# Editing an antibody against ImmR, variant by variant

The target was the HTH-type transcriptional regulator ImmR from Bacillota.

Target sequence: MYRRIRDLREDKDLTQREMGKILNCSQRVYSNYERGDLDIPTDILIKLARFYNTTTDYILGLTDKKERQ

Starting antibody Fv, with the heavy and light chains each numbered sequentially: VH: EVQLVQSGAEVKKPGASVKVSCKASGYTFTRFNIHWVRQAPGQGLEWIGGIITIIDTPYYRRKFQGRVTMTADTSTSTVYMELSSLRSEDTAVYYCARGGAGGGGSAQFLGYWGQGTLVTVSS VL: DVQVTQSPSSLSASVGDRVTITCRSSQSLLKSSGRQLLSWYLHKPGKAPQLLIYDASNRASGVPDRFSGSGSGTDFTLTISSLQPEDFATYYCLQYYRRPRTFGQGTKVEIK

In silico complex, binder last:
Amino acid sequence: MYRRIRDLREDKDLTQREMGKILNCSQRVYSNYERGDLDIPTDILIKLARFYNTTTDYILGLTDKKERQ
Amino acid sequence: EVQLVQSGAEVKKPGASVKVSCKASGYTFTRFNIHWVRQAPGQGLEWIGGIITIIDTPYYRRKFQGRVTMTADTSTSTVYMELSSLRSEDTAVYYCARGGAGGGGSAQFLGYWGQGTLVTVSS
Amino acid sequence: DVQVTQSPSSLSASVGDRVTITCRSSQSLLKSSGRQLLSWYLHKPGKAPQLLIYDASNRASGVPDRFSGSGSGTDFTLTISSLQPEDFATYYCLQYYRRPRTFGQGTKVEIK
């Protein structure tokens, strides 16, 4: 579902547990975000976009452009 | 102008510890991990470990586990590496280097390096 | 752990020669994103290593066109199309596909 956040995490070679620490949530909650089993809160989307230096549109698949404009 | 500036050379005796600093500037410190690499005389490059700066969480090559401690201070944009129980084979130049971004921004893994810190361990 | 092995360990060449260095990985370095997580570095005594190529084939900023990277999966190549006097150095490949990060053993390029 949100394949791009998995790709972004794997490209930085971060574990789901480490992402949970970054986002202040459990590893299981993060895993559910990544698989699309749980809706991602807006504030988590913003944190992800800032952490990866990308846009919420890129994460959500609304653009293929990774870089912020 | 990404810069990584390291602390100066150190001379240590066997059994002591050394702590090397790496101050980052010119980019958003918490978006990139910092890695440590060393080169002993006559040897190749050896990766020691890295640190996830935003959460101050290190990960180490197994051979250094238990002797190395890496920390990050986001208020000063500085990473520290401490190596304990020094031996003569730890004599090396120690480098910090910036990891790559997984998304936007730089994808250049270890694209920016500190100037190196010579640590000499001698009796 | 992922191992990377360079070949040759050293070579001698003349200015203007085409130089080829290979790096073989014990497993594929291809991520699902399509990136191949291998880089090449130049290292001269007394200086920090310099990134030449990242993600197998992308030239880093400011690196001359004579440097190129190629390969996929497990087999990777750094090519210097026309060796210059400043290219005397030791070259390293690095995999960053997974932890621990591992360097090749290095290839020393000597100018005749």

All structures and changes in binding described here were computed predictions, and none was checked by experiment.

## Variant 1: Heavy 31 and light 35

Heavy p.Arg31Gln with light p.Arg35Asp came out far behind the starting design in the prediction. Heavy Arg31 had only grazed the target, whereas light Arg35 had formed a salt bridge with target Asp11. No reliable pose emerged, so repulsion between the two aspartates was a plausible but unproven cause.

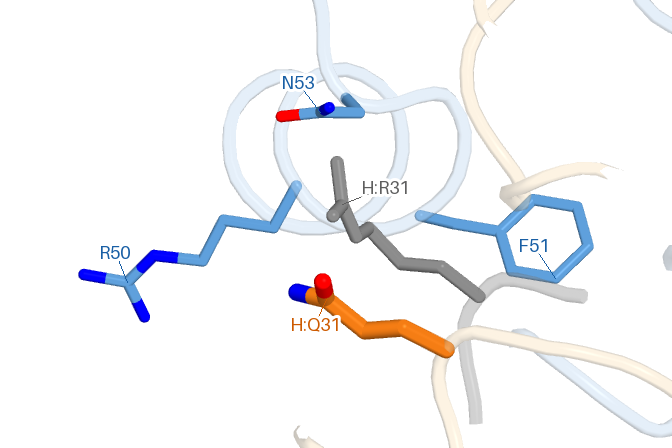
Heavy p.Arg31Gln near target Arg50, Phe51 and Asn53, with the old side chain gray, the new one orange and target residues blue. Here and below, any dashes link polar atoms that lie close in one sampled model; the description keeps to bonds found in a majority of the models.

## Variant 2: Light 35

On its own, light p.Arg35Phe fell behind in the prediction. Arginine had both packed against target Asp11 and paired with its charge, while phenylalanine hardly reached it. The lost salt bridge probably went uncompensated, and the starting sequence remained the working design.

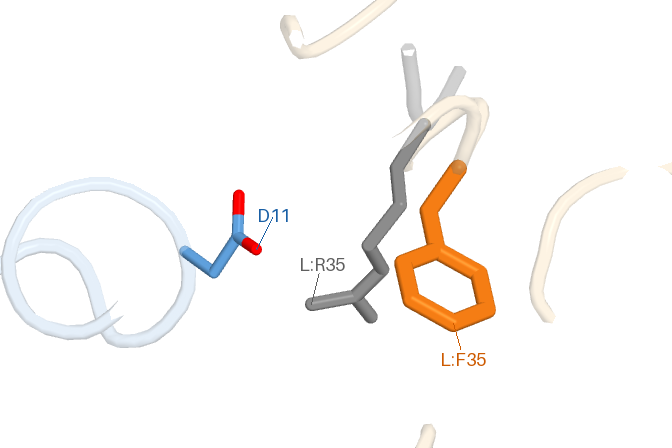
Light p.Arg35Phe beside target Asp11.

## Variant 3: Heavy 52 and 57

The prediction put heavy p.Ile52His with heavy p.Thr57Asp behind the working design. Heavy Ile52 had rested against target Leu14 and Glu18, and heavy Thr57 had hydrogen-bonded to target Lys21. Lost hydrophobic packing may have mattered, but the variant could not be placed with confidence, and neither edit was tested alone.

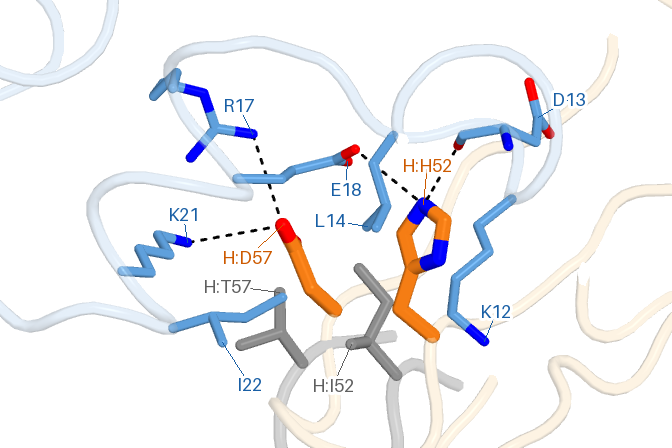
Heavy p.Ile52His and p.Thr57Asp among target residues including Leu14, Glu18 and Lys21.

## Variant 4: Heavy 104 and light 101

Heavy p.Gly104Glu and light p.Arg101Lys together finished about level in the prediction and were not kept. Lysine preserved the salt bridge to target Asp13, though not arginine's packing. Glutamate made no lasting contact where glycine had shared a backbone hydrogen bond with target Tyr52, and light Arg99 lost its backbone bond to target Asp13. The contacts did not explain why these losses cost so little.

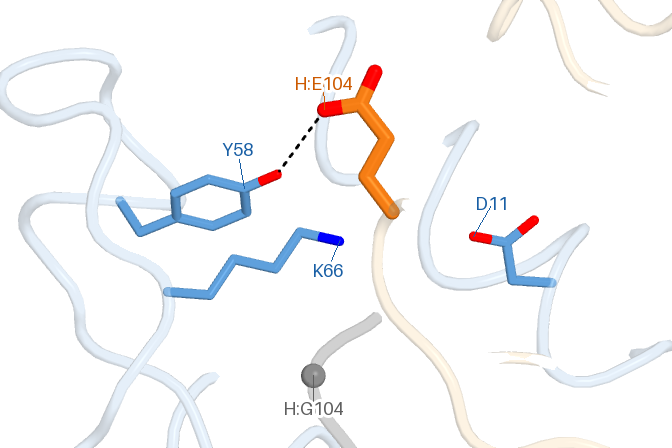
Heavy p.Gly104Glu with target Asp11, Tyr58 and Lys66, the old binder laid onto the new pose.

## Variant 5: Heavy 108, light 35 and 101

Combining heavy p.Gln108Met, light p.Arg35Phe and light p.Arg101Tyr came out ahead in the prediction, and all three entered the working design. Light Tyr101 replaced a salt bridge to target Asp13 with a hydrogen bond while retaining the packing. Light Phe35 lay against target Asp11 without arginine's charge pairing, and heavy 108 had no steady target contact before or after.

Since the phenylalanine had fallen behind alone, the gain presumably depended on one or both of its companions.

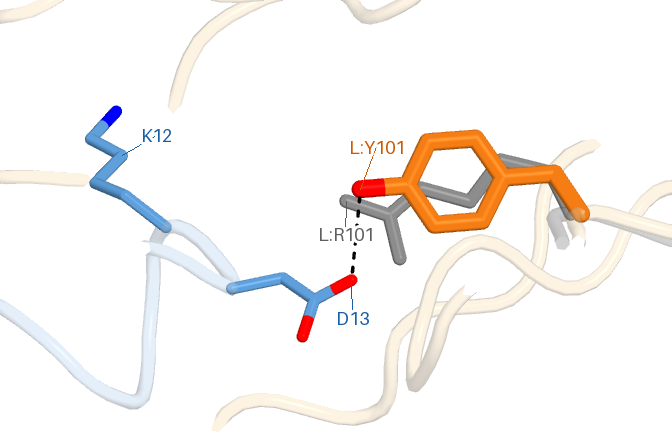
Light p.Arg101Tyr beside target Lys12 and Asp13.

## Variant 6: Heavy 99

Heavy p.Gly99Thr trailed the new working design in the prediction. Neither residue held a contact with the target, but other positions changed. Heavy Ala101 lost a backbone hydrogen bond to target Lys12, light Lys31 stopped packing against target Glu10, and heavy Met108 settled against target Lys12. A branched side chain in place of flexible glycine may have reshaped the CDR-H3 loop.

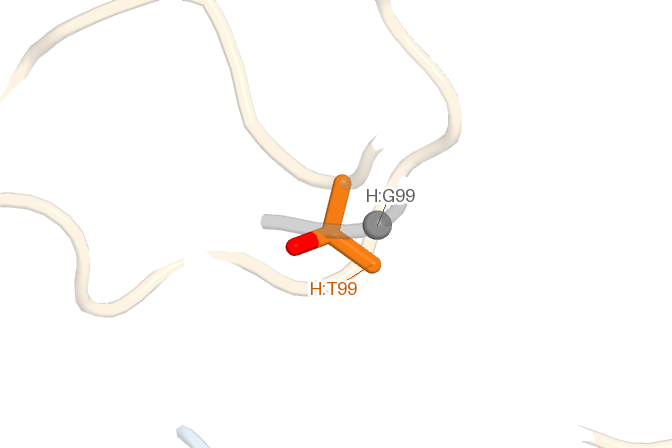
Heavy p.Gly99Thr, with no target residue close enough to draw.

## Variant 7: Heavy 54, light 32 and 33

With heavy p.Ile54Trp, light p.Ser32Asp and light p.Ser33Asn, the design landed far behind in the prediction. Light Ser32 and Ser33 had hydrogen-bonded to target Asp7 and Asp11 respectively, and heavy Ile54 had just brushed target Ile22. The variant had no trustworthy pose. A new negative charge facing an acidic helix was one suspect, and tryptophan's bulk was another.

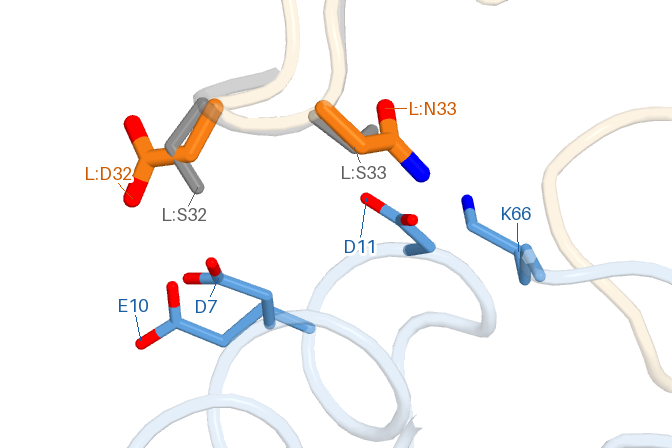
Light p.Ser32Asp and p.Ser33Asn near target Asp7, Glu10 and Asp11, the variant laid onto the earlier design's pose.

## Variant 8: Heavy 104

The single edit heavy p.Gly104Gln came out behind in the prediction. Glycine's backbone had hydrogen-bonded to the backbone of target Tyr52, whereas glutamine merely skimmed target Lys12. The loop apparently gave up a contact and received little in return.

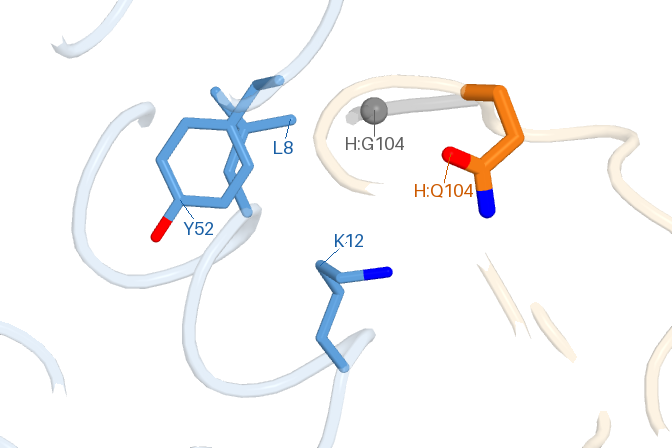
Heavy p.Gly104Gln with target Leu8, Lys12 and Tyr52.

## Variant 9: Heavy 54 and light 32

Heavy p.Ile54Leu plus light p.Ser32Pro moved ahead in the prediction, and both were carried forward. Leucine, which branches farther from the backbone, nestled against target Ile22 and Phe51, where isoleucine had scarcely reached the former. Proline exchanged serine's hydrogen bond to target Asp7 for packing. Light Ser33 also gained a backbone hydrogen bond to target Asp11, although heavy Ile52 lost its packing against target Leu14.

Better hydrophobic fit, a stiffer CDR-L1 loop or both could have produced the gain.

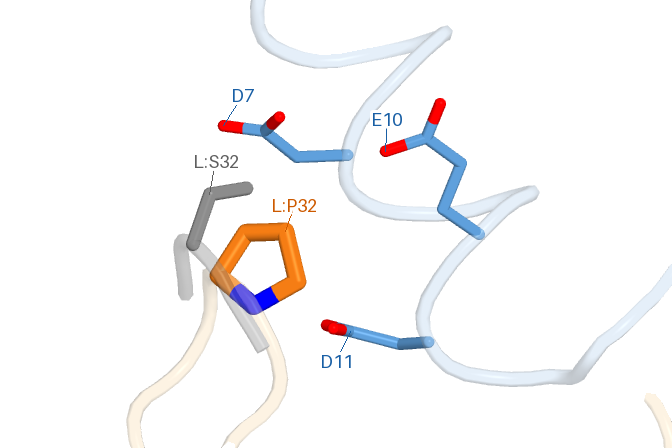
Light p.Ser32Pro beside target Asp7, Glu10 and Asp11.

## Variant 10: Light 37

Light p.Leu37Ala came out ahead in the prediction and joined the working design. Leucine had made only glancing contact with target Asp11, and alanine made none that persisted. However, light Pro32 gained packing against target Glu10, and light Phe35 regained it against target Asp11. Removing bulk probably let the neighboring loop residues sit better on the helix.

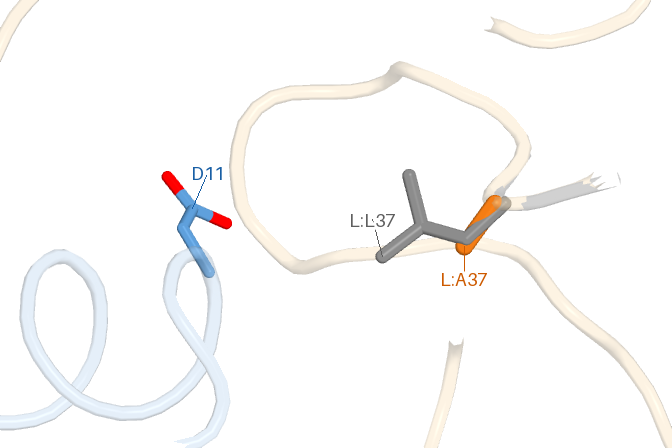
Light p.Leu37Ala near target Asp11.

## Variant 11: Heavy 104

The prediction placed heavy p.Gly104Ile roughly level with the working design, so glycine stayed. By this stage, glycine's backbone partner was target Phe51. Isoleucine bonded to the backbone of target Tyr52 instead and packed against target Leu8, Thr54 and Lys66. The extra packing brought no predicted advantage, for reasons the contacts left unclear.

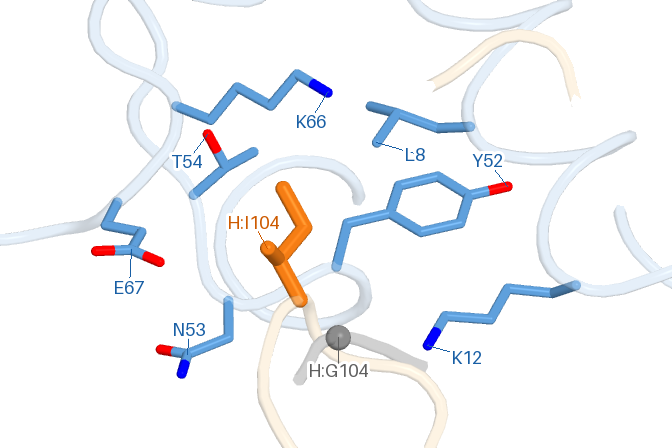
Heavy p.Gly104Ile among target residues including Leu8, Tyr52, Thr54 and Lys66.

## Variant 12: Heavy 102

Heavy p.Gly102Asp made little difference to the prediction and was set aside. Glycine had lightly touched target Lys12, Leu14 and Phe51, while aspartate leaned against target Phe51. Any benefit may have been offset by the cost of putting a charge beside a hydrophobic ring.

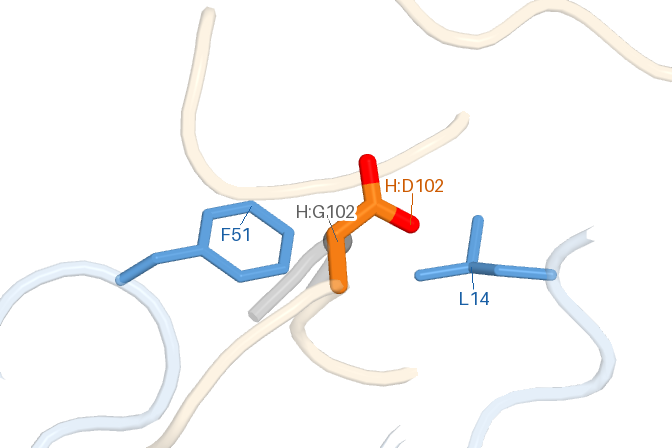
Heavy p.Gly102Asp beside target Leu14 and Phe51.

## Variant 13: Heavy 105 and light 32

Pairing heavy p.Gly105Val with light p.Pro32Arg left the design behind in the prediction. Valine, like glycine, bonded to target Lys12 through its backbone, and it added packing there. Arginine kept proline's packing against target Asp7 but not Glu10, and gained a salt bridge to target Asp7 and a backbone hydrogen bond to target Asp11.

It also approached the like charge of target Arg6, while heavy Gly104 lost its backbone bond to target Phe51. Either cost might have outweighed the new contacts.

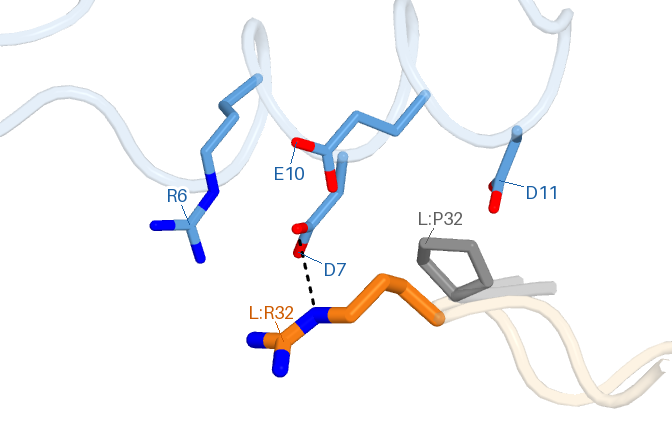
Light p.Pro32Arg with target Arg6, Asp7, Glu10 and Asp11.

## Variant 14: Light 32, 35 and 98

The light-chain edits p.Pro32Leu, p.Phe35Ser and p.Arg98Asn came out far behind in the prediction. Proline's packing against target Asp7 and Glu10, and phenylalanine's against target Asp11, dwindled to faint contacts. Light 98 remained at the fringe of target Asp13. Light Lys31 gained a hydrogen bond to the backbone of target Asp11, but heavy Gly104 lost its bond to target Phe51. A looser CDR-L1 fit seemed the likeliest explanation.

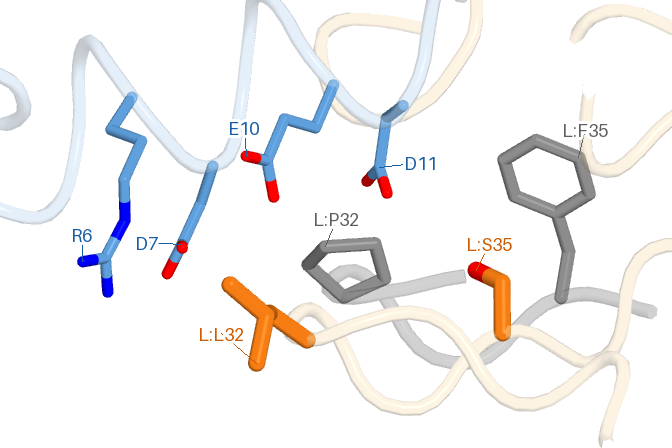
Light p.Pro32Leu and p.Phe35Ser with target Arg6, Asp7, Glu10 and Asp11.

## Variant 15: Light 98

Tested alone, light p.Arg98Asn ran about even in the prediction and was not adopted. Both side chains only brushed target Asp13. This suggested that the previous setback had involved light 32, light 35 or both.

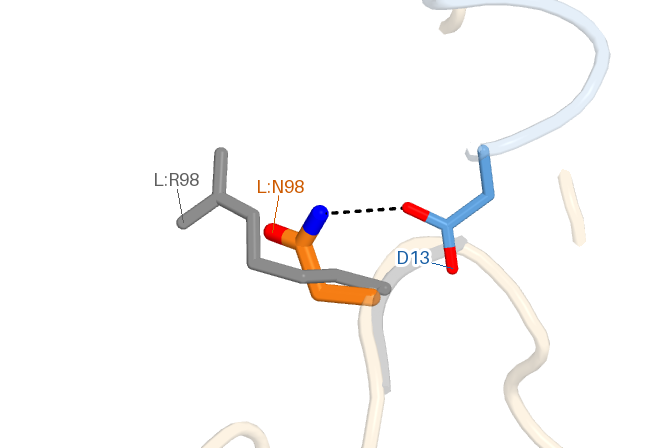
Light p.Arg98Asn near target Asp13.

## Variant 16: Heavy 101

Heavy p.Ala101Gln came out neither ahead nor behind in the prediction, and alanine stayed. A marginal contact with target Lys12 became a hydrogen bond from glutamine's backbone, and heavy Ile52 recovered its packing against target Leu14. Heavy Gly104 lost its backbone bond to target Phe51, perhaps cancelling those gains.

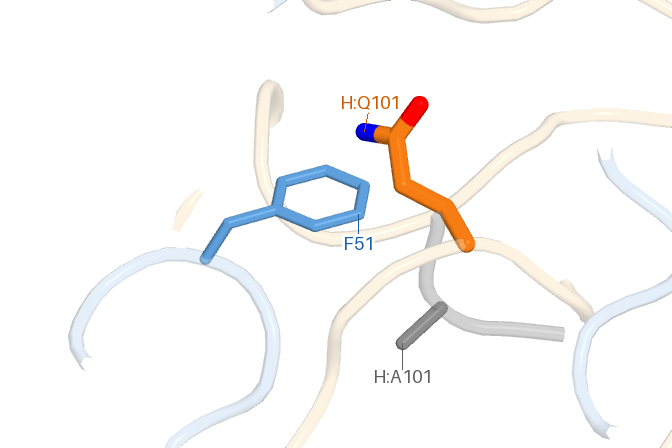
Heavy p.Ala101Gln near target Phe51.

## Variant 17: Light 97 and 99

Light p.Tyr97Asn together with light p.Arg99Asn dropped far behind in the prediction. The tyrosine had hardly met target Asp13, but the arginine had hydrogen-bonded to it and formed salt bridges with both target Asp13 and Glu18. No dependable pose remained. Losing that network was a likely cause, though the tyrosine might also have supported the loop.

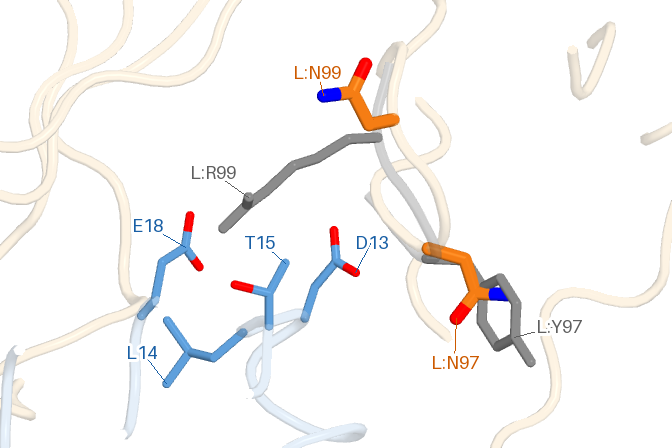
Light p.Arg99Asn and p.Tyr97Asn near target Asp13, Leu14, Thr15 and Glu18, the variant laid onto the earlier design's pose.

## Variant 18: Heavy 102

Heavy p.Gly102Met roughly tied with the working design in the prediction and was not retained. Methionine packed against target Leu14 and Phe51, which glycine had only grazed. The chemistry suited that hydrophobic surface, and the contacts did not reveal why no gain followed.

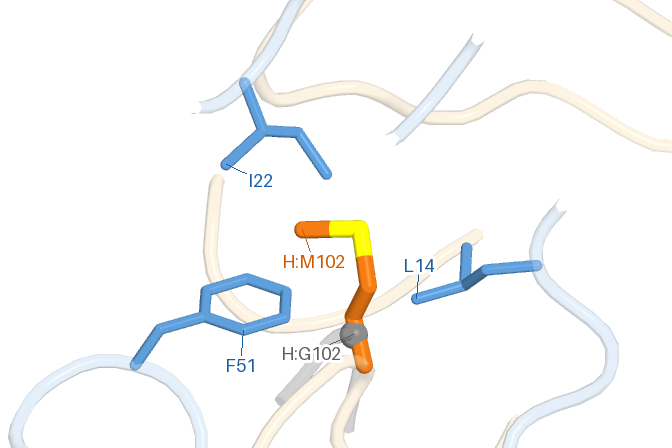
Heavy p.Gly102Met with target Leu14, Ile22 and Phe51.

## What ImmR wanted from a binder

Variant 10 was the best design overall, far ahead of the start in the prediction and with a confidently modelled interface. It carried heavy p.Ile54Leu and p.Gln108Met, and light p.Ser32Pro, p.Arg35Phe, p.Leu37Ala and p.Arg101Tyr.

Final sequence: VH: EVQLVQSGAEVKKPGASVKVSCKASGYTFTRFNIHWVRQAPGQGLEWIGGIITLIDTPYYRRKFQGRVTMTADTSTSTVYMELSSLRSEDTAVYYCARGGAGGGGSAMFLGYWGQGTLVTVSS VL: DVQVTQSPSSLSASVGDRVTITCRSSQSLLKPSGFQALSWYLHKPGKAPQLLIYDASNRASGVPDRFSGSGSGTDFTLTISSLQPEDFATYYCLQYYRRPYTFGQGTKVEIK

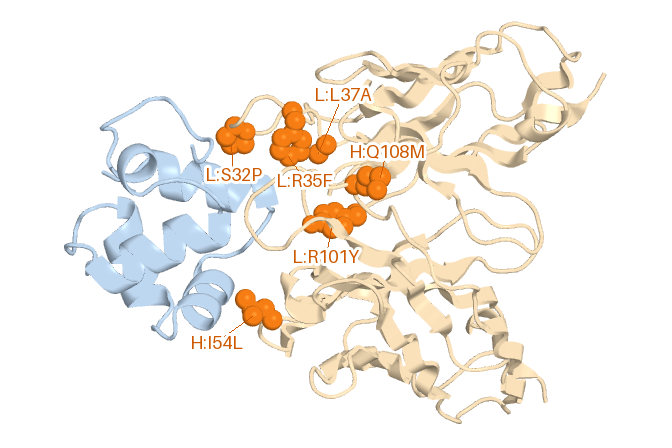
The final complex, with the target pale blue, the binder pale orange and side chains that differ from the start as orange spheres.

Along the acidic helix bearing target Asp7, Glu10 and Asp11, the predictions favored close fit supported by hydrogen bonds. Rigid light Pro32 and aromatic light Phe35 supplied packing, polar light Lys31 and Ser33 supplied the bonds, and a small residue at light 37 seemed to make room. Around target Asp13 and Glu18, they favored keeping positively charged light Arg99, alongside a residue able to both pack and bond, such as light Tyr101.

On the heavy chain, the favored design used aliphatic Ile52, Leu54 and Ile55 to cover target Glu18, Lys21, Ile22 and Phe51. Heavy Gly103, Gly104 and Gly105 reached target Lys12 and Phe51 through backbone hydrogen bonds, and no variant that replaced a CDR-H3 glycine came out ahead.

The predictions disfavored combinations that put aspartate opposite the acidic helix, removed the CDR-L1 packing or gave up light Arg99. Extra contacts alone were a poor guide to predicted binding: several larger side chains added them without benefit, while the only edit that came out ahead by itself made a side chain smaller.